# Substitutions in a nanobody against the S4 domain of tyrosine–tRNA ligase

The surface this nanobody covers is a stretch of β-strands bearing valine, tyrosine and leucine side chains, bordered by the end of a helix and by loops rich in lysine, arginine and asparagine. It belongs to the S4 RNA-binding domain of tyrosine–tRNA ligase from Rhodopirellula baltica. All structures and binding outcomes here are computed predictions, and none comes from an experiment.

Target sequence: LWIVEALQTAKLCNSGGDARRALSEGGVYVNNTRVEDVQKRLTVDDLDGRSVLVLRRGKRKYALLKI

Starting nanobody: QVQLQESGGGLVQAGGSLRLSCAASGNISRIGGMGWYRQAPGKERELVASIVAERITDYADSVKGRFTISRDNAKNTVYLQMNSLKPEDTAVYYCAAVLRGRGGTFDFDEDGVDYWGQGTQVTVSS

A model of the two together, with the target as the first chain:
Amino acid sequence: LWIVEALQTAKLCNSGGDARRALSEGGVYVNNTRVEDVQKRLTVDDLDGRSVLVLRRGKRKYALLKI
Amino acid sequence: QVQLQESGGGLVQAGGSLRLSCAASGNISRIGGMGWYRQAPGKERELVASIVAERITDYADSVKGRFTISRDNAKNTVYLQMNSLKPEDTAVYYCAAVLRGRGGTFDFDEDGVDYWGQGTQVTVSS
Repeated sequence: LWIVEALQTAKLCNSGGDARRALSEGGVYVNNTRVEDVQKRLTVDDLDGRSVLVLRRGKRKYALLKI
Repeated sequence: QVQLQESGGGLVQAGGSLRLSCAASGNISRIGGMGWYRQAPGKERELVASIVAERITDYADSVKGRFTISRDNAKNTVYLQMNSLKPEDTAVYYCAAVLRGRGGTFDFDEDGVDYWGQGTQVTVSS
């Protein structure tokens, strides 16, 4: 699952453009690790043995995503 | 219909430690995250620490390395271990719970908090 699609599915971003801007500003985190590559793909390995990914935009906006 | 009960506040000398507890009860299944805020006299309430999905933590810069948030899932209780306390940490500490919204998003801005505890006073003397 591409990170730009994941951000839209999770409703942290409202478009592909919004997602790309959030990423370029350094404001996107997966499991509290900043995403630096706009081409990042999320896989079951990113779940790290848990049931949901934790997505964050900025300092305080979160979403829980199942993949 | 979530109830939050804080405990563990008190008076402590600088350099000391306290552990705050926040027990959650009621309809807790929709809680997306919990956290601790604090409010010093004359200051705005600020987010100190948060825990999301029972494991993903974040901290205010002013407390990093000194405070640790954790959760005991069996007891539905969140803890704040406060070490190396400073007089600047003096405040009323509030437990907060944030529900997942429609679409699963939630926000730790103060006005996005759905439930507050009543607060527990922490006073750090020099």

Residues are numbered sequentially along each chain, without an antibody numbering scheme. In the starting model, the binder's CDR2 lies against target Asn31, Asn32, Arg50, Val54 and Tyr62. In CDR3, binder Phe106 and Phe108 form backbone hydrogen bonds with target Tyr62 and Arg60, respectively. Each variant is made from, and compared with, the parent sequence, meaning the best design up to that point.

## R55F and D114N

Together, R55F in CDR2 and D114N in CDR3 are predicted to strengthen binding. Binder Arg55 hydrogen-bonds to the backbone of target Val52 but holds its positive charge close to target Arg50. Phenylalanine gives up that bond, removes the like-charge pairing and rests against target Asn31, Arg50 and Val54. Binder position 114 has no lasting target contact in either form, so R55F is the likelier cause, though it is not isolated. Both substitutions enter the parent sequence.

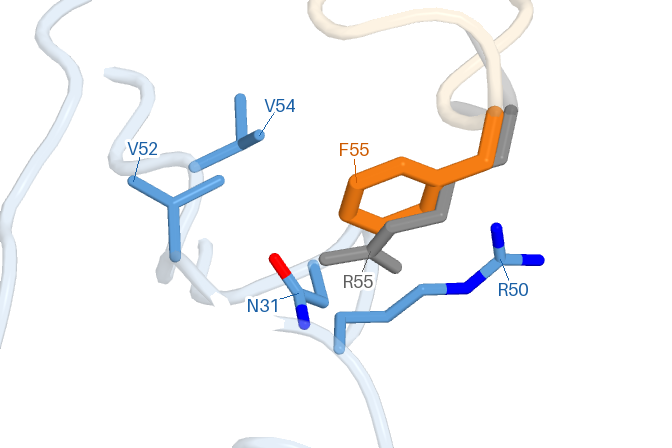
R55F beside target Asn31, Arg50, Val52 and Val54, with the old side chain gray, the new one orange and target residues blue. The close-ups each come from a single predicted structure, whose polar contacts are dashed; the text goes by what most predictions agree on, which may be fewer bonds.

## F55V and G103R

The predicted effect of F55V with G103R is negative. Binder Val55 keeps target Arg50 but no longer reaches Asn31 or Val54, while Arg103 in CDR3 brings a positive charge against target Lys11. Either could be costly, and a new salt bridge from binder Asp109 to target Arg60 does not make up the difference.

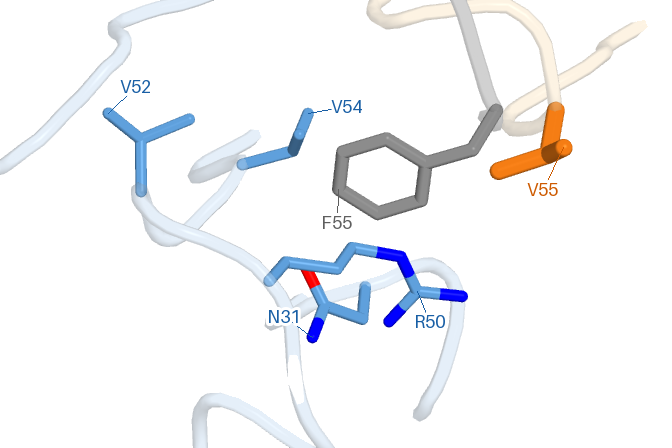
F55V with target Asn31, Arg50, Val52 and Val54.

## F55L and D109N

Combining F55L with D109N is predicted to weaken binding. Like valine, binder Leu55 retains only target Arg50, suggesting that an aromatic ring spans this patch better. In CDR3, Asn109 grazes target Arg60 as the aspartate does, but lacks the complementary charge. The two effects cannot be separated here.

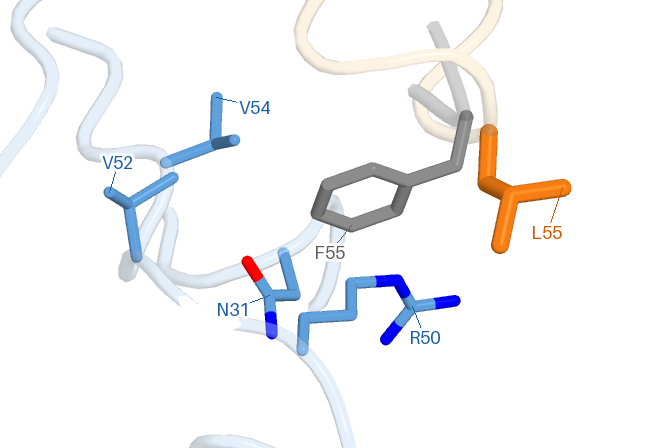
F55L with target Asn31, Arg50, Val52 and Val54.

## R100L

R100L in CDR3 has a negative predicted effect. Leucine settles against target Leu64, which the arginine only brushes, and binder Gly104 gains a backbone hydrogen bond with the same residue. These apparently helpful contacts do not explain the outcome.

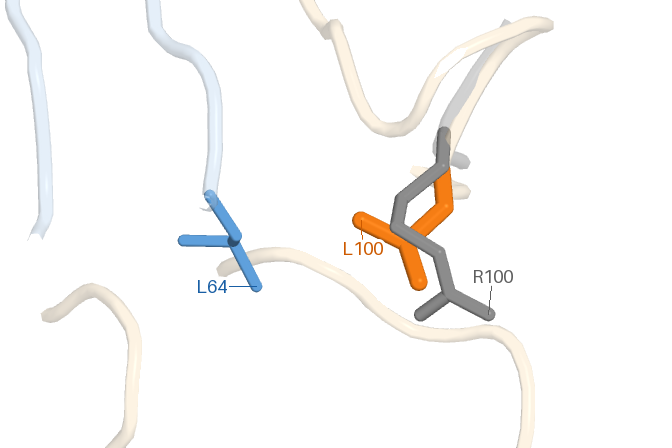
R100L next to target Leu64.

## T105F

Predicted binding is about the same with T105F, so the parent sequence stays. This CDR3 position extends its reach from target Lys11 to Leu12 and Lys61. Binder Phe55 also gains contact with target Val52, and binder Arg100 and Gly104 engage target Leu64. Losses may offset these gains: binder Thr57 gives up its hydrogen bond to target Asn32, and binder Phe108 leaves target Tyr62.

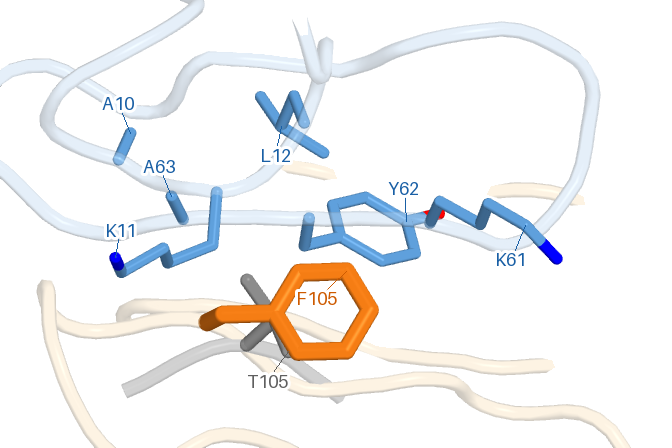
T105F among target residues including Lys11, Leu12 and Lys61.

## D109V

On its own, D109V is predicted to weaken binding. Both side chains make only marginal contact with target Arg60. A plausible reading is that aspartate's negative charge helps near this basic loop even without close contact, which also fits the variant containing D109N.

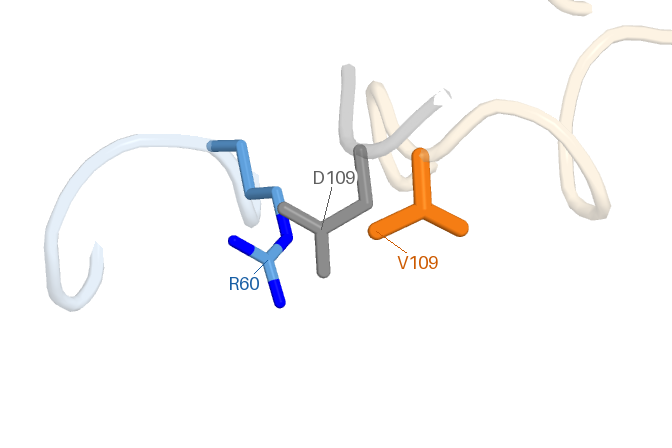
D109V near target Arg60.

## T105S

T105S makes little predicted difference and is not kept. Binder Thr105 leans on target Lys11, whereas the smaller serine only skims target Ala10, Lys11, Leu12, Tyr62 and Ala63. The threonine methyl group appears to contribute little.

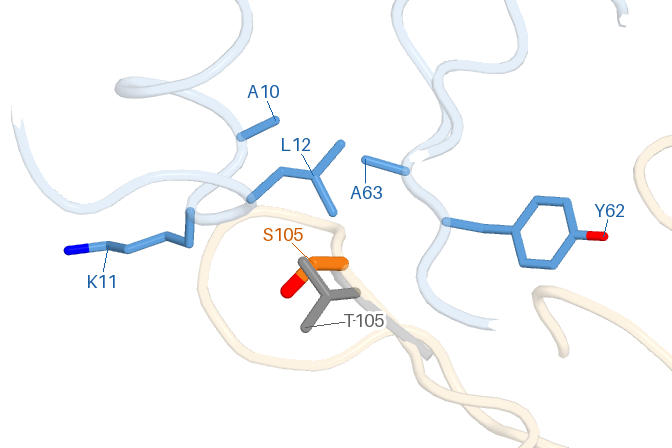
T105S with target Ala10, Lys11, Leu12, Tyr62 and Ala63.

## V98L

For V98L in CDR3, the predicted effect is positive. Neither valine nor leucine holds a contact with the target, but binder Asp109 now forms a salt bridge with target Arg60. The larger side chain may act indirectly, by changing how the loop sits. Leu98 joins the parent sequence.

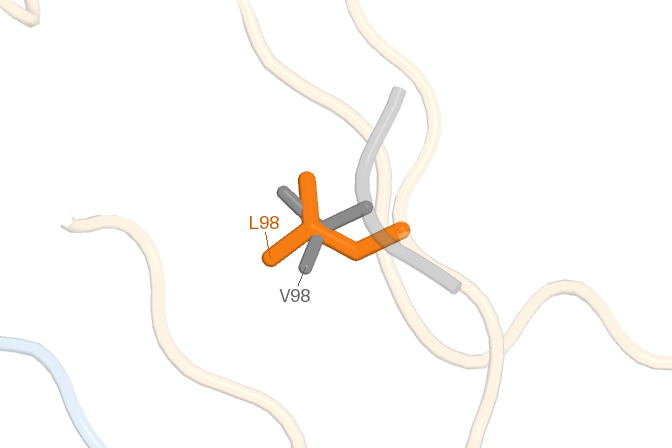
V98L, with no target residue near enough to be drawn.

## V52I

V52I in CDR2 is predicted to weaken binding greatly. Isoleucine meets target Val54 and Tyr62 just as binder Val52 does, but binder Phe108 loses its contact with that tyrosine. The space may be so closely fitted that one extra carbon disturbs the neighboring aromatic packing.

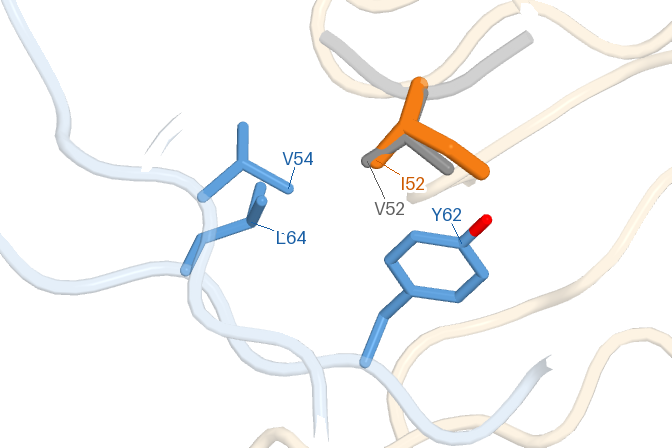
Binder V52I against target Val54, Tyr62 and Leu64.

## T105E

T105E is predicted to strengthen binding and is carried forward. In the current parent sequence, Thr105 touches target Lys11 and Leu12. Glutamate keeps only Lys11, while binder Gly104 gains a backbone hydrogen bond with target Leu64. That bond also appears with R100L and T105F without a net benefit. Since phenylalanine and serine change little here, negative charge near the lysine is a reasonable explanation, although no salt bridge to it is modelled.

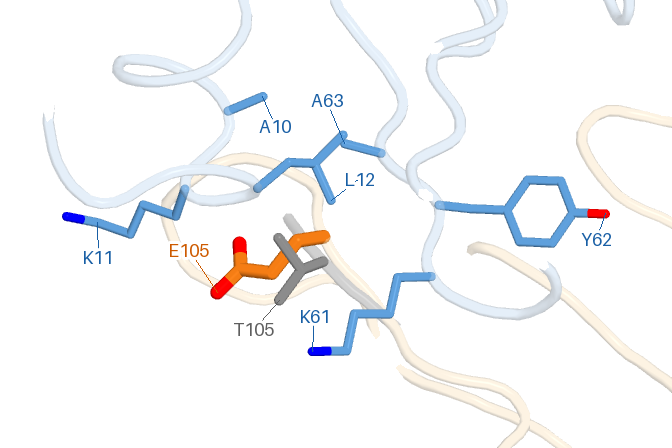
T105E among target residues including Lys11, Leu12 and Lys61.

## D107N

With D107N in CDR3, predicted binding is essentially unchanged. Binder Asp107 lies along target Lys61, while asparagine makes only glancing contact with target Arg60 and Lys61. Neither the charge nor the closer contact seems essential.

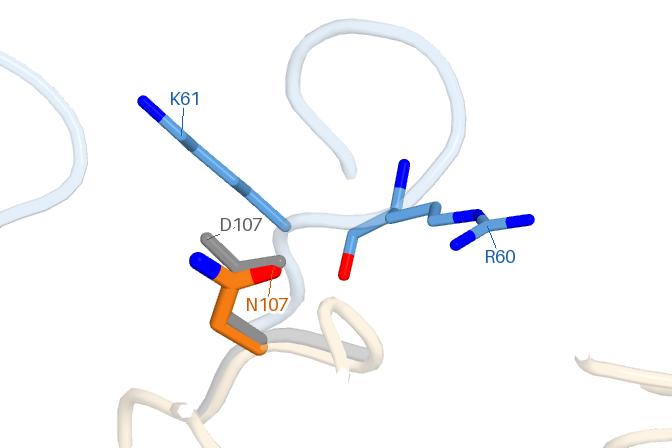
D107N beside target Arg60 and Lys61.

## D107S

The predicted effect of D107S is neutral, and the parent sequence keeps Asp107. Serine also loosens the contact with target Lys61, and binder Asp109 stays against target Arg60 without its salt bridge. Position 107 appears tolerant of small polar residues.

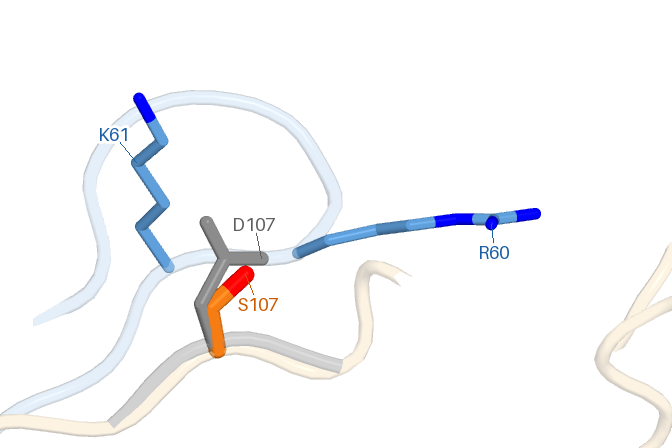
D107S beside target Arg60 and Lys61.

## G32K

G32K in CDR1 has a strongly negative predicted effect. Glycine scarcely reaches target Leu64, but lysine presses against it, and so does binder Ala53. Meanwhile binder Arg100 loses its contact with that leucine, and binder Gly104 loses its backbone hydrogen bond to it. The long side chain probably crowds CDR3 away, and its charge may be unwelcome on a basic target.

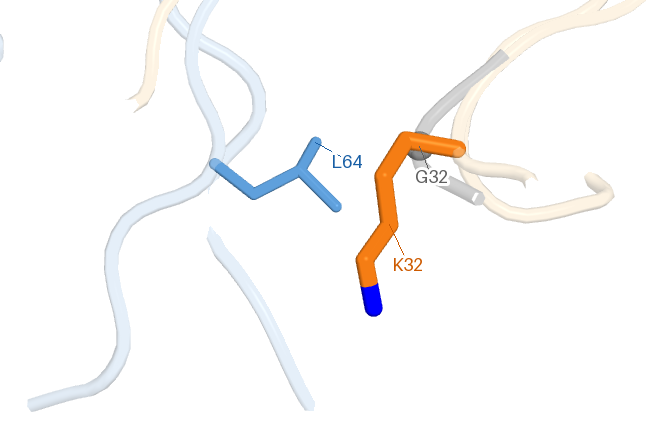
G32K next to target Leu64.

## A53V

A53V in CDR2 leaves predicted binding about level. Alanine lightly touches target Val52, Val54 and Leu64, and valine makes firmer contact with the last two. However, binder Phe55 comes away from target Asn31 and Val54, so packing seems to be traded between neighbors.

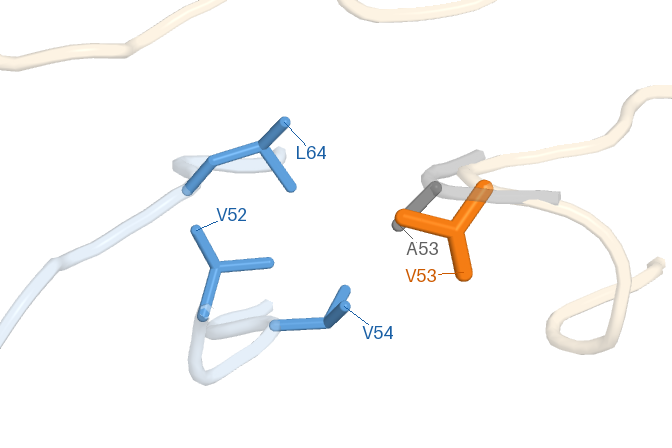
A53V with target Val52, Val54 and Leu64.

## A53S

No clear change in binding is predicted for A53S. Serine keeps faint contact with target Val52 and Val54 and drops that with Leu64. Binder position 53 seems to contribute little, and it remains alanine.

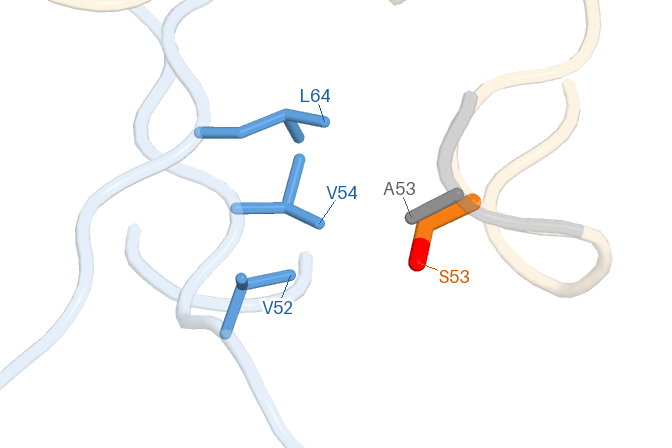
A53S with target Val52, Val54 and Leu64.

## R100L and D107S

Pairing R100L with D107S has a neutral predicted effect, and neither is kept. Binder Arg100 already lies against target Leu64 in this parent sequence, and leucine does likewise. Binder Ser107 eases off target Lys61, while binder Asp109 moves its salt bridge from target Arg60 to Lys61. The earlier cost of R100L is not evident, which could reflect either D107S or the changed parent sequence.

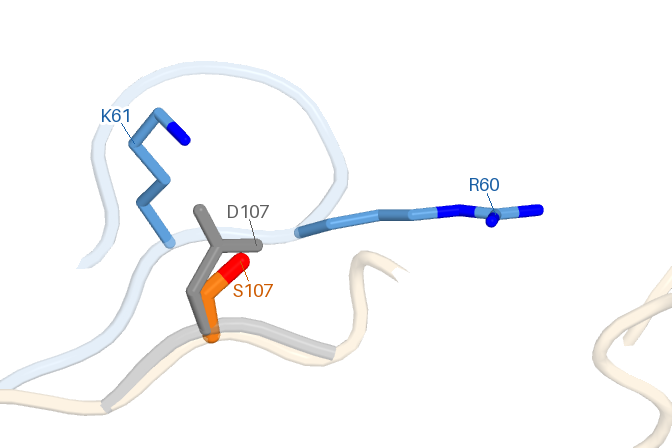
The D107S substitution of this pair, with target Arg60 and Lys61.

## G103A and D107S

Binding is predicted to hold steady when G103A accompanies D107S. Binder Ala103 sits against target Ala10 and Lys11, where glycine has only fleeting contacts. Binder Ser107 again has little hold on target Lys61, which replaces Arg60 as the salt-bridge partner of binder Asp109. The added methyl group seems to be accommodated, but the pair is not adopted.

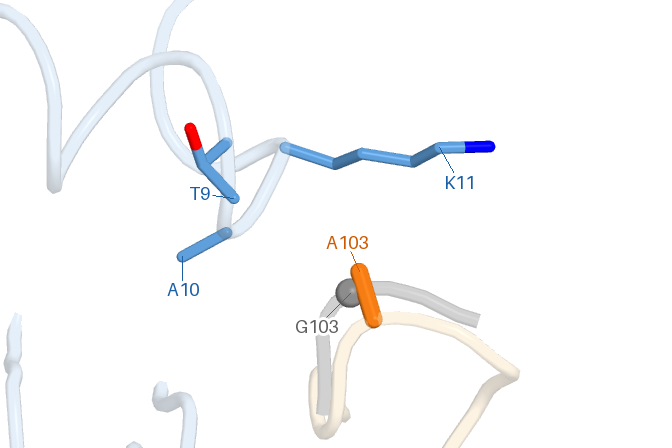
G103A beside target Thr9, Ala10 and Lys11.

## F108I

F108I in CDR3 is predicted to weaken binding sharply. Isoleucine preserves the backbone hydrogen bond with target Arg60 and still contacts target Arg60 and Tyr62, and binder Ala53 gains contact with target Leu64. The contacts alone do not account for the loss. A flat ring may fit against arginine and tyrosine in a way that a branched aliphatic group cannot.

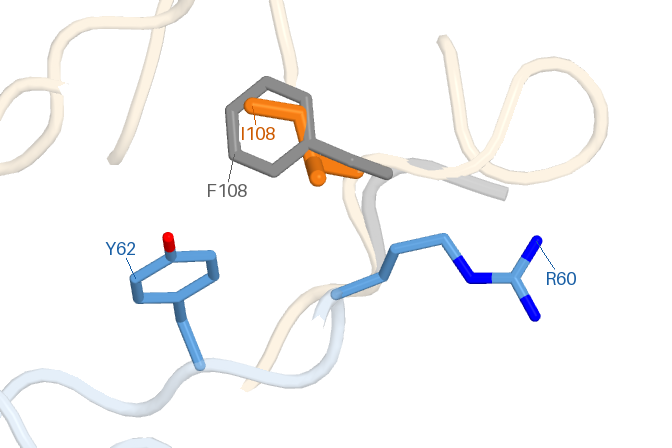
F108I against target Arg60 and Tyr62.

## D107S and G112D

D107S with G112D produces no appreciable predicted change, and the parent sequence stands. In CDR3, Asp112 just reaches target Lys61, whereas glycine has no stable target contact. As before, binder Ser107 sits loosely and binder Asp109 switches its salt bridge from target Arg60 to Lys61. The pair may simply relocate a negative charge along the same basic edge.

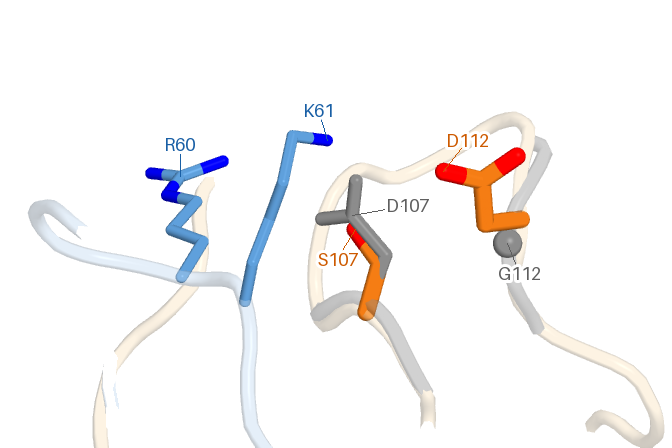
D107S and G112D near target Arg60 and Lys61.

## The resulting design

The best design overall carries R55F, V98L, T105E and D114N. It is predicted to bind far more strongly than the starting nanobody, and its interface is modelled with confidence.

Final sequence: QVQLQESGGGLVQAGGSLRLSCAASGNISRIGGMGWYRQAPGKERELVASIVAEFITDYADSVKGRFTISRDNAKNTVYLQMNSLKPEDTAVYYCAALLRGRGGEFDFDEDGVNYWGQGTQVTVSS

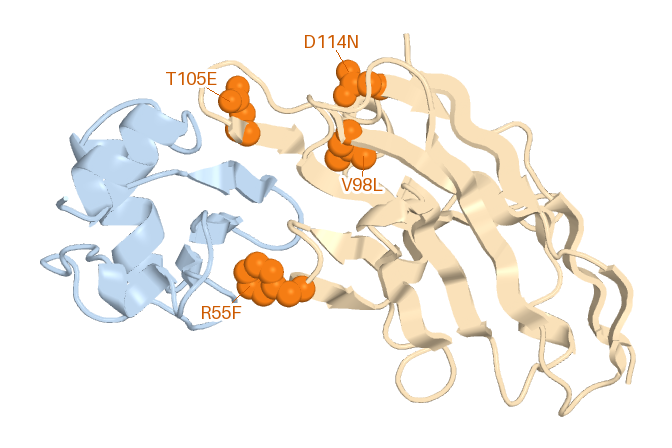
The whole final complex, with the target pale blue, the binder pale orange and side chains that differ from the start as orange spheres.

## What this target wants from a binder

The predictions favor a closely fitted hydrophobic center over target Val54, Tyr62 and Leu64. On the binder, that means valine at 52, phenylalanine at 108 and probably phenylalanine at 55, although 55 is only ever changed alongside another position. Binder Gly104, Phe106 and Phe108 hold CDR3 to the backbone of target Leu64, Tyr62 and Arg60. Binder Leu47, Ile56 and Phe106 also supply packing, but their alternatives are untested.

Around that center, the predictions favor acidic side chains facing basic ones: binder Glu105 by target Lys11, and binder Asp109 by target Arg60. Binder Leu98 appears to help without lasting target contact, while binder positions 53 and 107 tolerate the small replacements tried.

The models argue against extra bulk at binder positions 32 and 52, loss of the ring at 108 and loss of the acid at 109. Leucine at 100 offers no predicted advantage over arginine. With less certainty, because the evidence comes from paired substitutions, the predictions also favor keeping positive charge away from target Arg50 and Lys11.